# Nanobody recognition of a helical site on an HPt domain

A protein helix that mixes charged and hydrocarbon side chains sets a binder conflicting demands. The nonpolar patches are best covered, yet covering them can strip water from neighboring charges, which then need polar partners. Such a site occurs on the histidine-containing phosphotransfer (HPt) domain of a *Microlunatus* protein, the target here for a nanobody of 124 residues. All structures and binding effects described below are computational predictions rather than measurements.

Target sequence: MGAMTDSDRPSPSPEAVFDSISAQAQETNRIRVEALAEVILRSDPTGLSEDDRRQAKDLAHQIAGSAGTFGFDLASEVARQVEQLLLREPDSAQLAELEQQVVELRSALA

Starting nanobody: QVQLQESGGGLVQTGGSLRLSCKASGRTSSLNYMAWSRQAPGKQREFVASILFKLDLTYYSGSVKGRFTVSRDNAKETVYLQMNDLKPEDSAVYYCAASEGLRGARELEVYDYWGRGTQVTVSS

Co-folded model of the target and the binder:
Amino acid sequence: MGAMTDSDRPSPSPEAVFDSISAQAQETNRIRVEALAEVILRSDPTGLSEDDRRQAKDLAHQIAGSAGTFGFDLASEVARQVEQLLLREPDSAQLAELEQQVVELRSALA
Amino acid sequence: QVQLQESGGGLVQTGGSLRLSCKASGRTSSLNYMAWSRQAPGKQREFVASILFKLDLTYYSGSVKGRFTVSRDNAKETVYLQMNDLKPEDSAVYYCAASEGLRGARELEVYDYWGRGTQVTVSS
């Protein structure tokens, strides 16, 4: 038997293509949430730097959009809450809430 | 099975610039992070800068932020550290490191691969 050519292979179903793209998006969001967690959960108690806040906000925004697109609605909603907490410099109560929400988001994307 | 080789160290006057290179070889396709650290005599090794390849995110210690820039080439095999406005306290052996893990923004303990180092000396 010779090797199959590309023309002999069945085309993947639309469902299989979607599942593959969705899996890649989830992998990227896992990388994003780990980067977000490294910024938020390892911050000095004296506060979150402005650059770290903006980076974390952008990561949360990207997670929310990608998760929403692929139907991961819980992760998308938690990421939007994280993004909202990062729109401005958080006070200490908001930092505690932010840390809790990042732990939840990390779990939802695991 | 990743090997790292730093280059570009040397002697420079205060206010000068240097560019360090770190070439990675071996099984580099699985690397997620590369970082620069430094160690001055009598001090602990400290984090300088890192880059997360998949997201093109960069991280800096407070002591170098605004003066140093980490970057990579398109092949992901070489990482650079552009060091501007150098000060005598920047004098150290600079080490390149790499990790296959999902963590490593500012924590050197997660890095498994290390180069031999290159000396940077900033004179008055």

Residues are numbered sequentially along each chain, without an antibody numbering scheme. In the starting model, the nanobody's CDR2 loop lay against the target's Ile31, Arg32, Gln55 and Leu59, while CDR3 met its Glu34, Glu38 and Arg42. Salt bridges joined the binder's Lys65, Arg106 and Glu107 to the target's Asp51, Asp52 and Arg42, respectively. Each step made one substitution in the template, meaning the best design up to that point.

## Step 1: N32Y

Asn32, in the binder's CDR1, had no steady contact with the target. In the N32Y variant, predicted recognition was improved over the template. The tyrosine packed against the target's Ile31, suggesting that its ring covered hydrocarbon that the short amide could not reach. N32Y was carried forward.

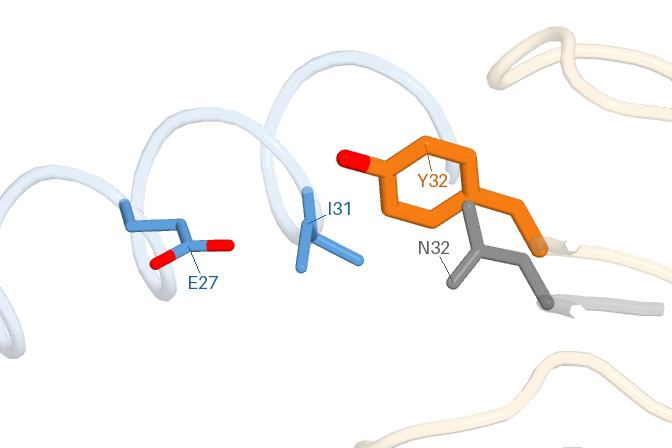
N32Y beside the target's Glu27 and Ile31, with the old side chain in gray, the new one in orange and target residues in blue. Here and below, any dashes link polar atoms that lie close in one sampled model; the text goes by what most predictions agree on, which may be fewer bonds.

## Step 2: L55Q

The binder's Leu55, in CDR2, rested on the target's Ile31 and Arg32. When L55Q was tried, modelled binding dropped sharply. No reliable pose emerged, so new contacts could not be assigned. A polar amide was probably a poor replacement for a leucine lying against isoleucine and, presumably, the aliphatic stem of arginine.

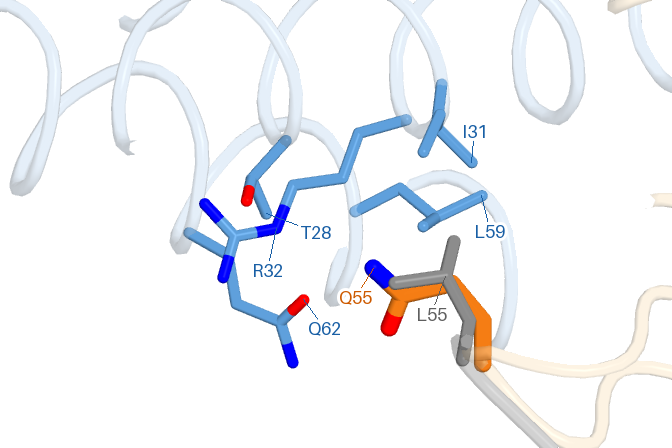
L55Q with the target's Thr28, Ile31, Arg32, Leu59 and Gln62.

## Step 3: Y33H

Tyr33 of CDR1 formed a hydrogen bond with the target's Glu38. Relative to the template, Y33H greatly weakened the predicted association. The variant could not be placed on the target with confidence. Histidine can also form hydrogen bonds, but its smaller, more polar ring may not have filled the space that tyrosine occupied.

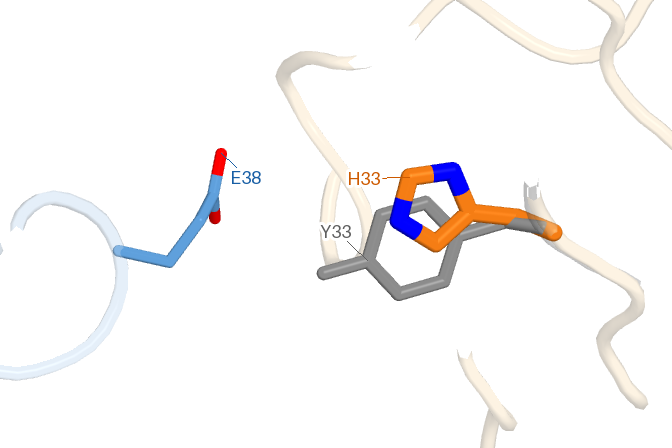
Y33H with the target's Glu38.

## Step 4: L102R

Leu102 of CDR3 packed against the target's Glu34. According to the model, L102R probably lowered affinity by a wide margin. No dependable pose was found. Although an opposite charge might seem a natural partner for glutamate, the leucine may have supplied a compact nonpolar fit that arginine could not reproduce.

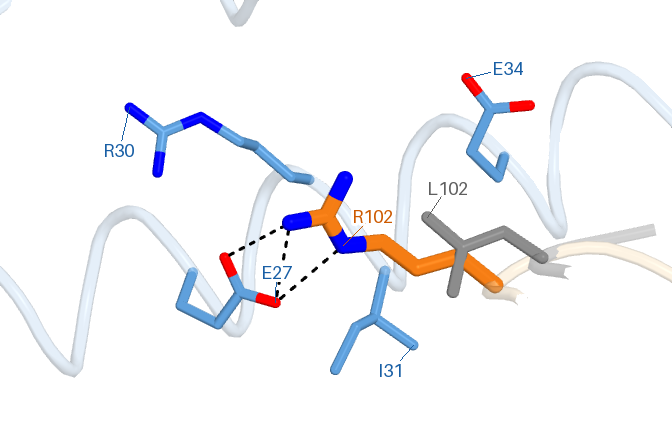
L102R with the target's Glu27, Arg30, Ile31 and Glu34.

## Step 5: L102I

The same leucine, lying on the target's Glu34, was next exchanged for its isomer. In the prediction, the L102I variant seemed to bind less strongly than the template. Isoleucine packed on both Ile31 and Glu34, but amid several shifts, the binder's Tyr33 lost its hydrogen bond to Glu38 and its Tyr59 stopped packing on Gln55. Branching closer to the backbone may have altered how the loop sat, which would make shape matter as well as hydrophobicity.

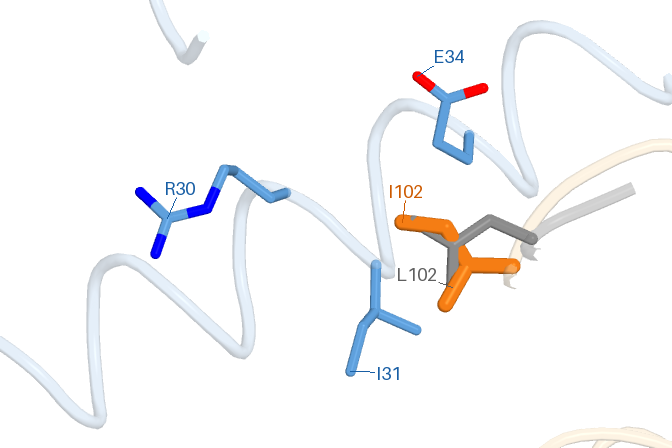
L102I with the target's Arg30, Ile31 and Glu34.

## Step 6: R103E

Arg103 of CDR3 only grazed the target's Glu34 and Glu38. With R103E, the binder ended up with better predicted binding. The glutamate merely brushed Glu38, and the hydrogen bond from the binder's Tyr33 disappeared, as did a close approach between its Glu107 and the target's Glu38. Relief of that repulsion may have helped, as may the removal of a cation that had started out near the target's Arg42 and Arg106. R103E joined the template.

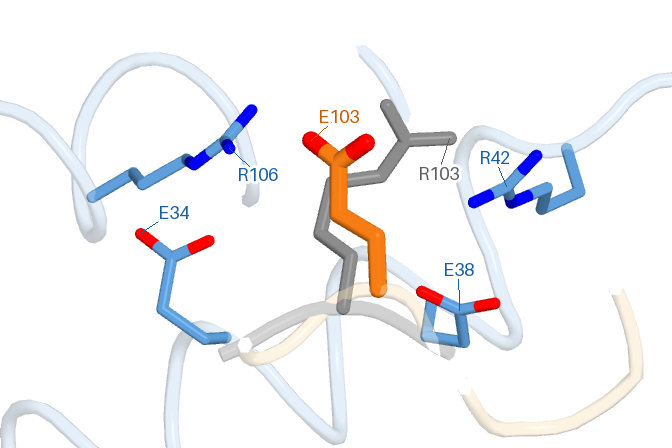
R103E with the target's Glu34, Glu38, Arg42 and Arg106.

## Step 7: K54Q

Lys54 of CDR2 lay against the target's Ile31. The K54Q variant showed better computed recognition than the template. Glutamine kept that packing, and the binder's Tyr32 gained a hydrogen bond to the target's Arg30. A neutral side chain was plausibly easier to accommodate beside a hydrophobic residue flanked by arginines. The substitution was retained.

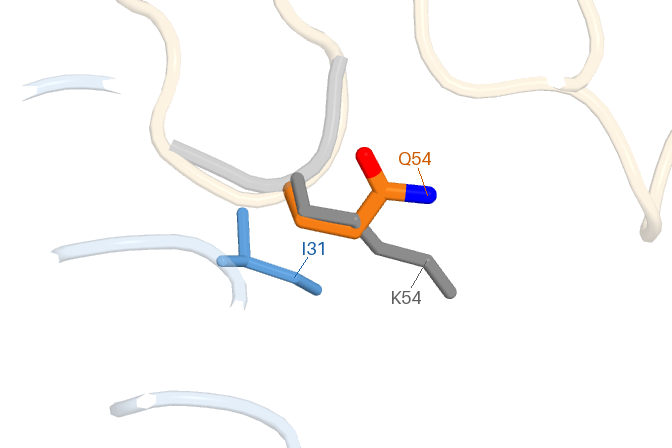
K54Q with the target's Ile31.

## Step 8: L102R

In the updated template, the binder's Leu102 packed on both Ile31 and Glu34 of the target. L102R was tried in this setting, and modelled binding fell steeply. This time arginine made a salt bridge with the target's Glu27 and packed on Arg30, Ile31 and Glu34. However, the binder's Tyr32 lost its hydrogen bond to Arg30, and its Glu103 came close to the like-charged Glu34. An exposed ion pair apparently could not repay the loss of leucine's fit.

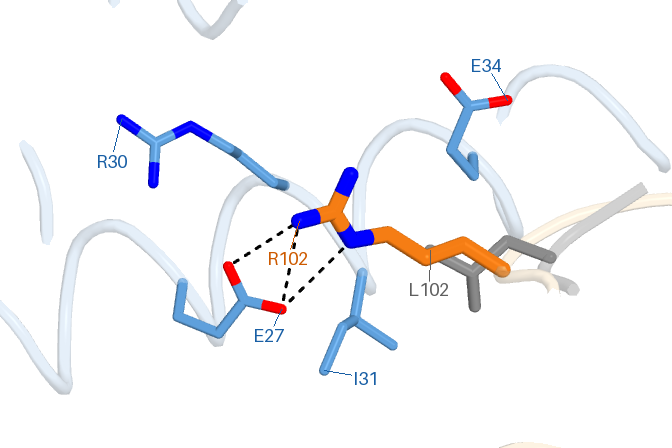
L102R in the updated template, with the target's Glu27, Arg30, Ile31 and Glu34.

## Step 9: L57A

Leu57 of CDR2 covered the target's Gln55 and Leu59. Compared with the template, L57A severely weakened the computed association. The model offered no trustworthy arrangement of the complex. Alanine is nonpolar too, so the likely deficit was size: a methyl group could hardly cover the same surface.

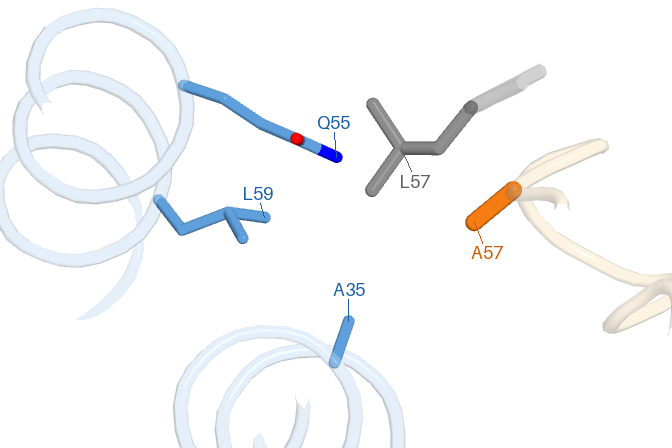
L57A with the target's Ala35, Gln55 and Leu59.

## Step 10: L55E

The binder's Leu55, still on the target's Ile31 and Arg32, was replaced by glutamate. By the model's estimate, L55E probably reduced affinity substantially. The pose was too uncertain to show any pairing with Arg32. Since both the amide and the acid fared badly, the position appeared to need hydrocarbon, despite the neighboring positive charge.

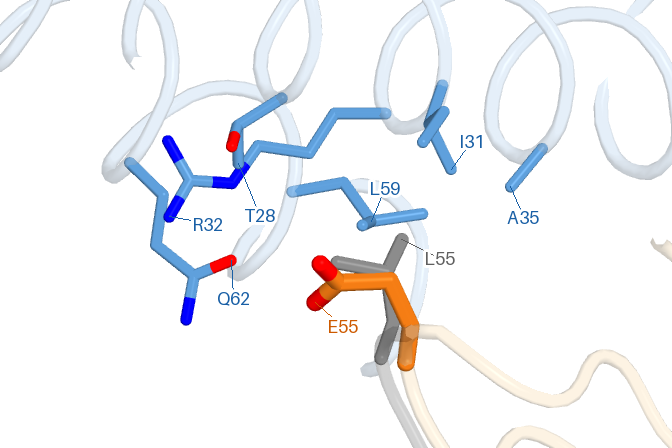
L55E with the target's Thr28, Ile31, Arg32, Ala35, Leu59 and Gln62.

## Step 11: L102Y

Tyrosine was substituted for the binder's Leu102, which touched the target's Ile31 and Glu34. The L102Y variant appeared, in the model, to bind far less strongly than the template. The ring packed on the same residues, while the hydrogen bond from the binder's Tyr32 to the target's Arg30 was lost. Together with arginine and isoleucine, this pointed to a space fitted closely to leucine's size and shape.

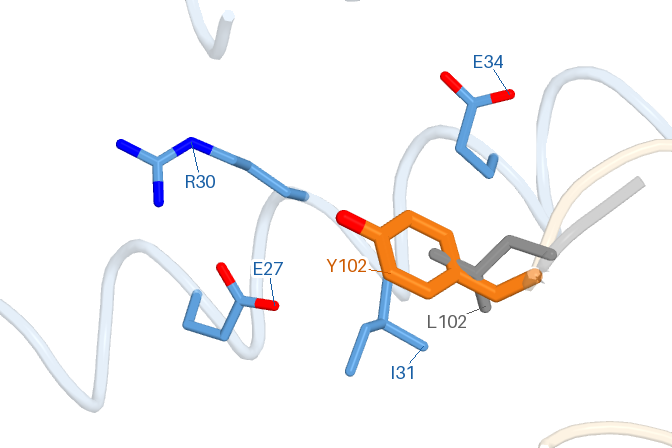
L102Y with the target's Glu27, Arg30, Ile31 and Glu34.

## Step 12: E107R

Glu107 of CDR3, originally paired with the target's Arg42, no longer made any steady contact. After E107R, the binder was predicted to bind better. The new arginine packed against Arg42 despite their like charges. Guanidinium groups can stack on one another, but the contacts alone did not explain the gain. E107R was carried forward.

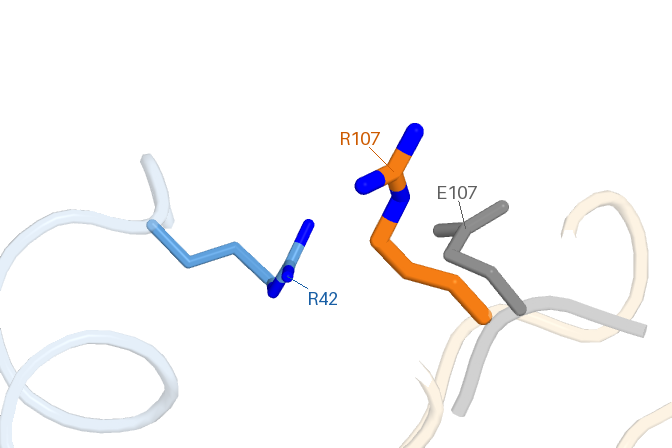
E107R with the target's Arg42.

## Step 13: L31I

The binder's Leu31, in CDR1, had no persistent partner on the target. In the L31I variant, predicted recognition was about equal to that of the template. Isoleucine made no steady contact either, so the change of branching presumably mattered little away from the interface. The template kept its leucine.

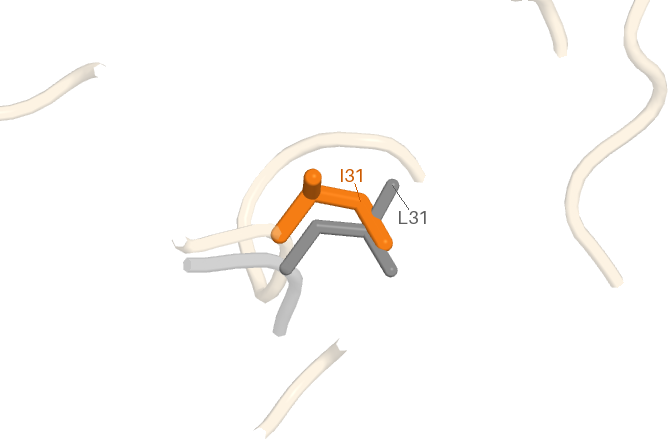
L31I, with no target residue near enough to be drawn.

## Step 14: L52S

Leu52 of CDR2 packed on the target's Ile31. When L52S was tested, modelled binding declined greatly. The variant yielded no convincing pose. A small, polar serine would probably have left a gap in the nonpolar shell around Ile31, and might also have supported the loop less well.

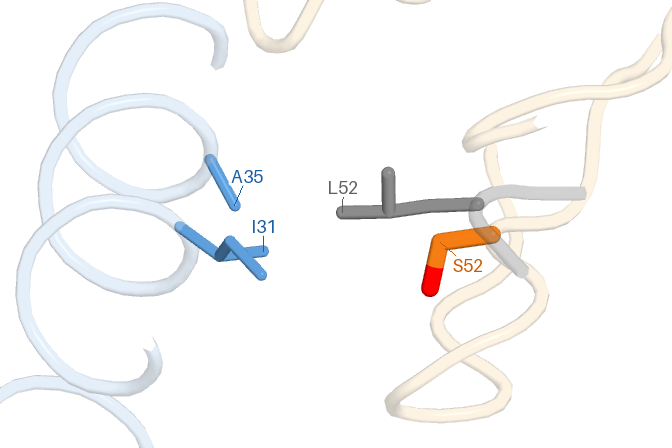
L52S with the target's Ile31 and Ala35.

## Step 15: Y33R

By now the binder's Tyr33 made only glancing contact with the target's Glu38. Relative to the template, Y33R weakened the predicted association. Arginine found no steady partner. The binder's Lys65 gained packing on Asp51 and its Gly104 a backbone hydrogen bond to Glu38, but its Leu52 came away from Ile31. With histidine also unfavorable, and the tyrosine's hydrogen bond dispensable in step 6, the ring may have served mainly to brace neighboring residues.

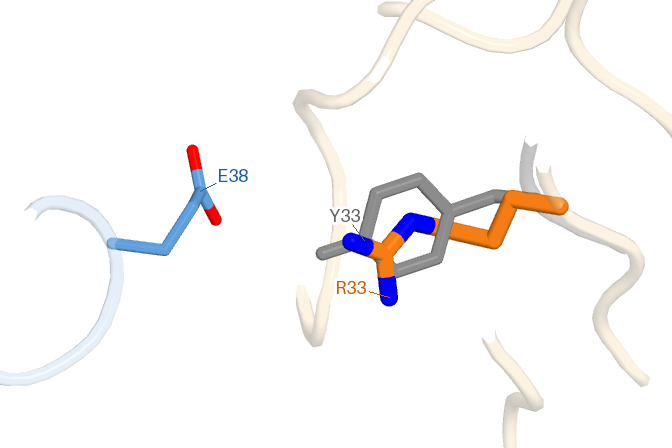
Y33R with the target's Glu38.

## Step 16: A105T

Ala105 of CDR3 sat against the target's Glu38. With A105T, the binder came out with poorer computed binding. Threonine kept that contact and added a hydrogen bond to the target's Arg42, so the contacts did not account for the loss. A branched side chain may have been awkward in this part of the loop.

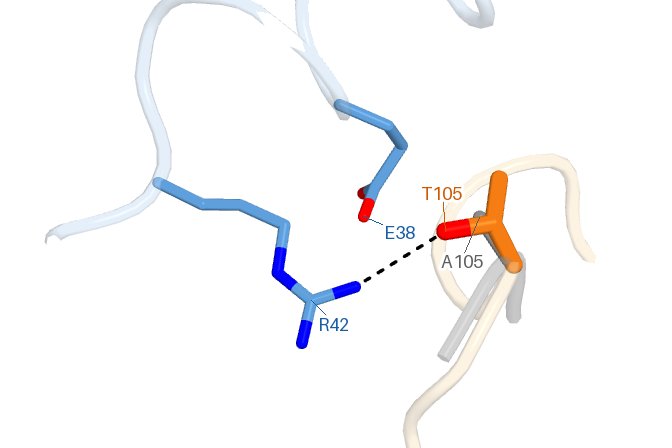
A105T with the target's Glu38 and Arg42.

## The resulting design

The best design was the template from step 12, carrying N32Y, K54Q, R103E and E107R. It was predicted to bind far better than the starting nanobody, with a confidently modelled interface.

Final nanobody: QVQLQESGGGLVQTGGSLRLSCKASGRTSSLYYMAWSRQAPGKQREFVASILFQLDLTYYSGSVKGRFTVSRDNAKETVYLQMNDLKPEDSAVYYCAASEGLEGARRLEVYDYWGRGTQVTVSS

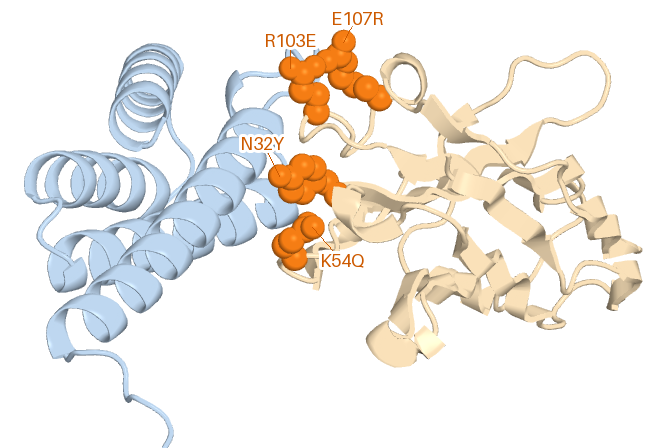
The final complex, with the target in pale blue, the binder in pale orange and side chains differing from the start as orange spheres.

## What this target wants from a binder

The predictions favored a close, uncharged enclosure of the target's Ile31, built from the binder's Tyr32, Leu52, Gln54, Leu55 and Leu102, with Leu57 extending the cover to the target's Gln55 and Leu59. Leucine was preferred to every alternative tried at binder positions 52, 55, 57 and 102, as was tyrosine at 33 and the small alanine at 105.

Around this core, the predictions favored glutamate over arginine at binder position 103 and the reverse at 107. The binder's Tyr59 hydrogen-bonded to the target's Gln55, and its Lys65 and Arg106 paired with Asp51 and Asp52, although these were never tested by substitution.

The changes to avoid, according to the models, were those that made the contacting leucines smaller, polar or differently shaped. Reaching for a nearby charge was no remedy: an added salt bridge from binder position 102 and an added hydrogen bond from 105 each came with weaker predicted binding.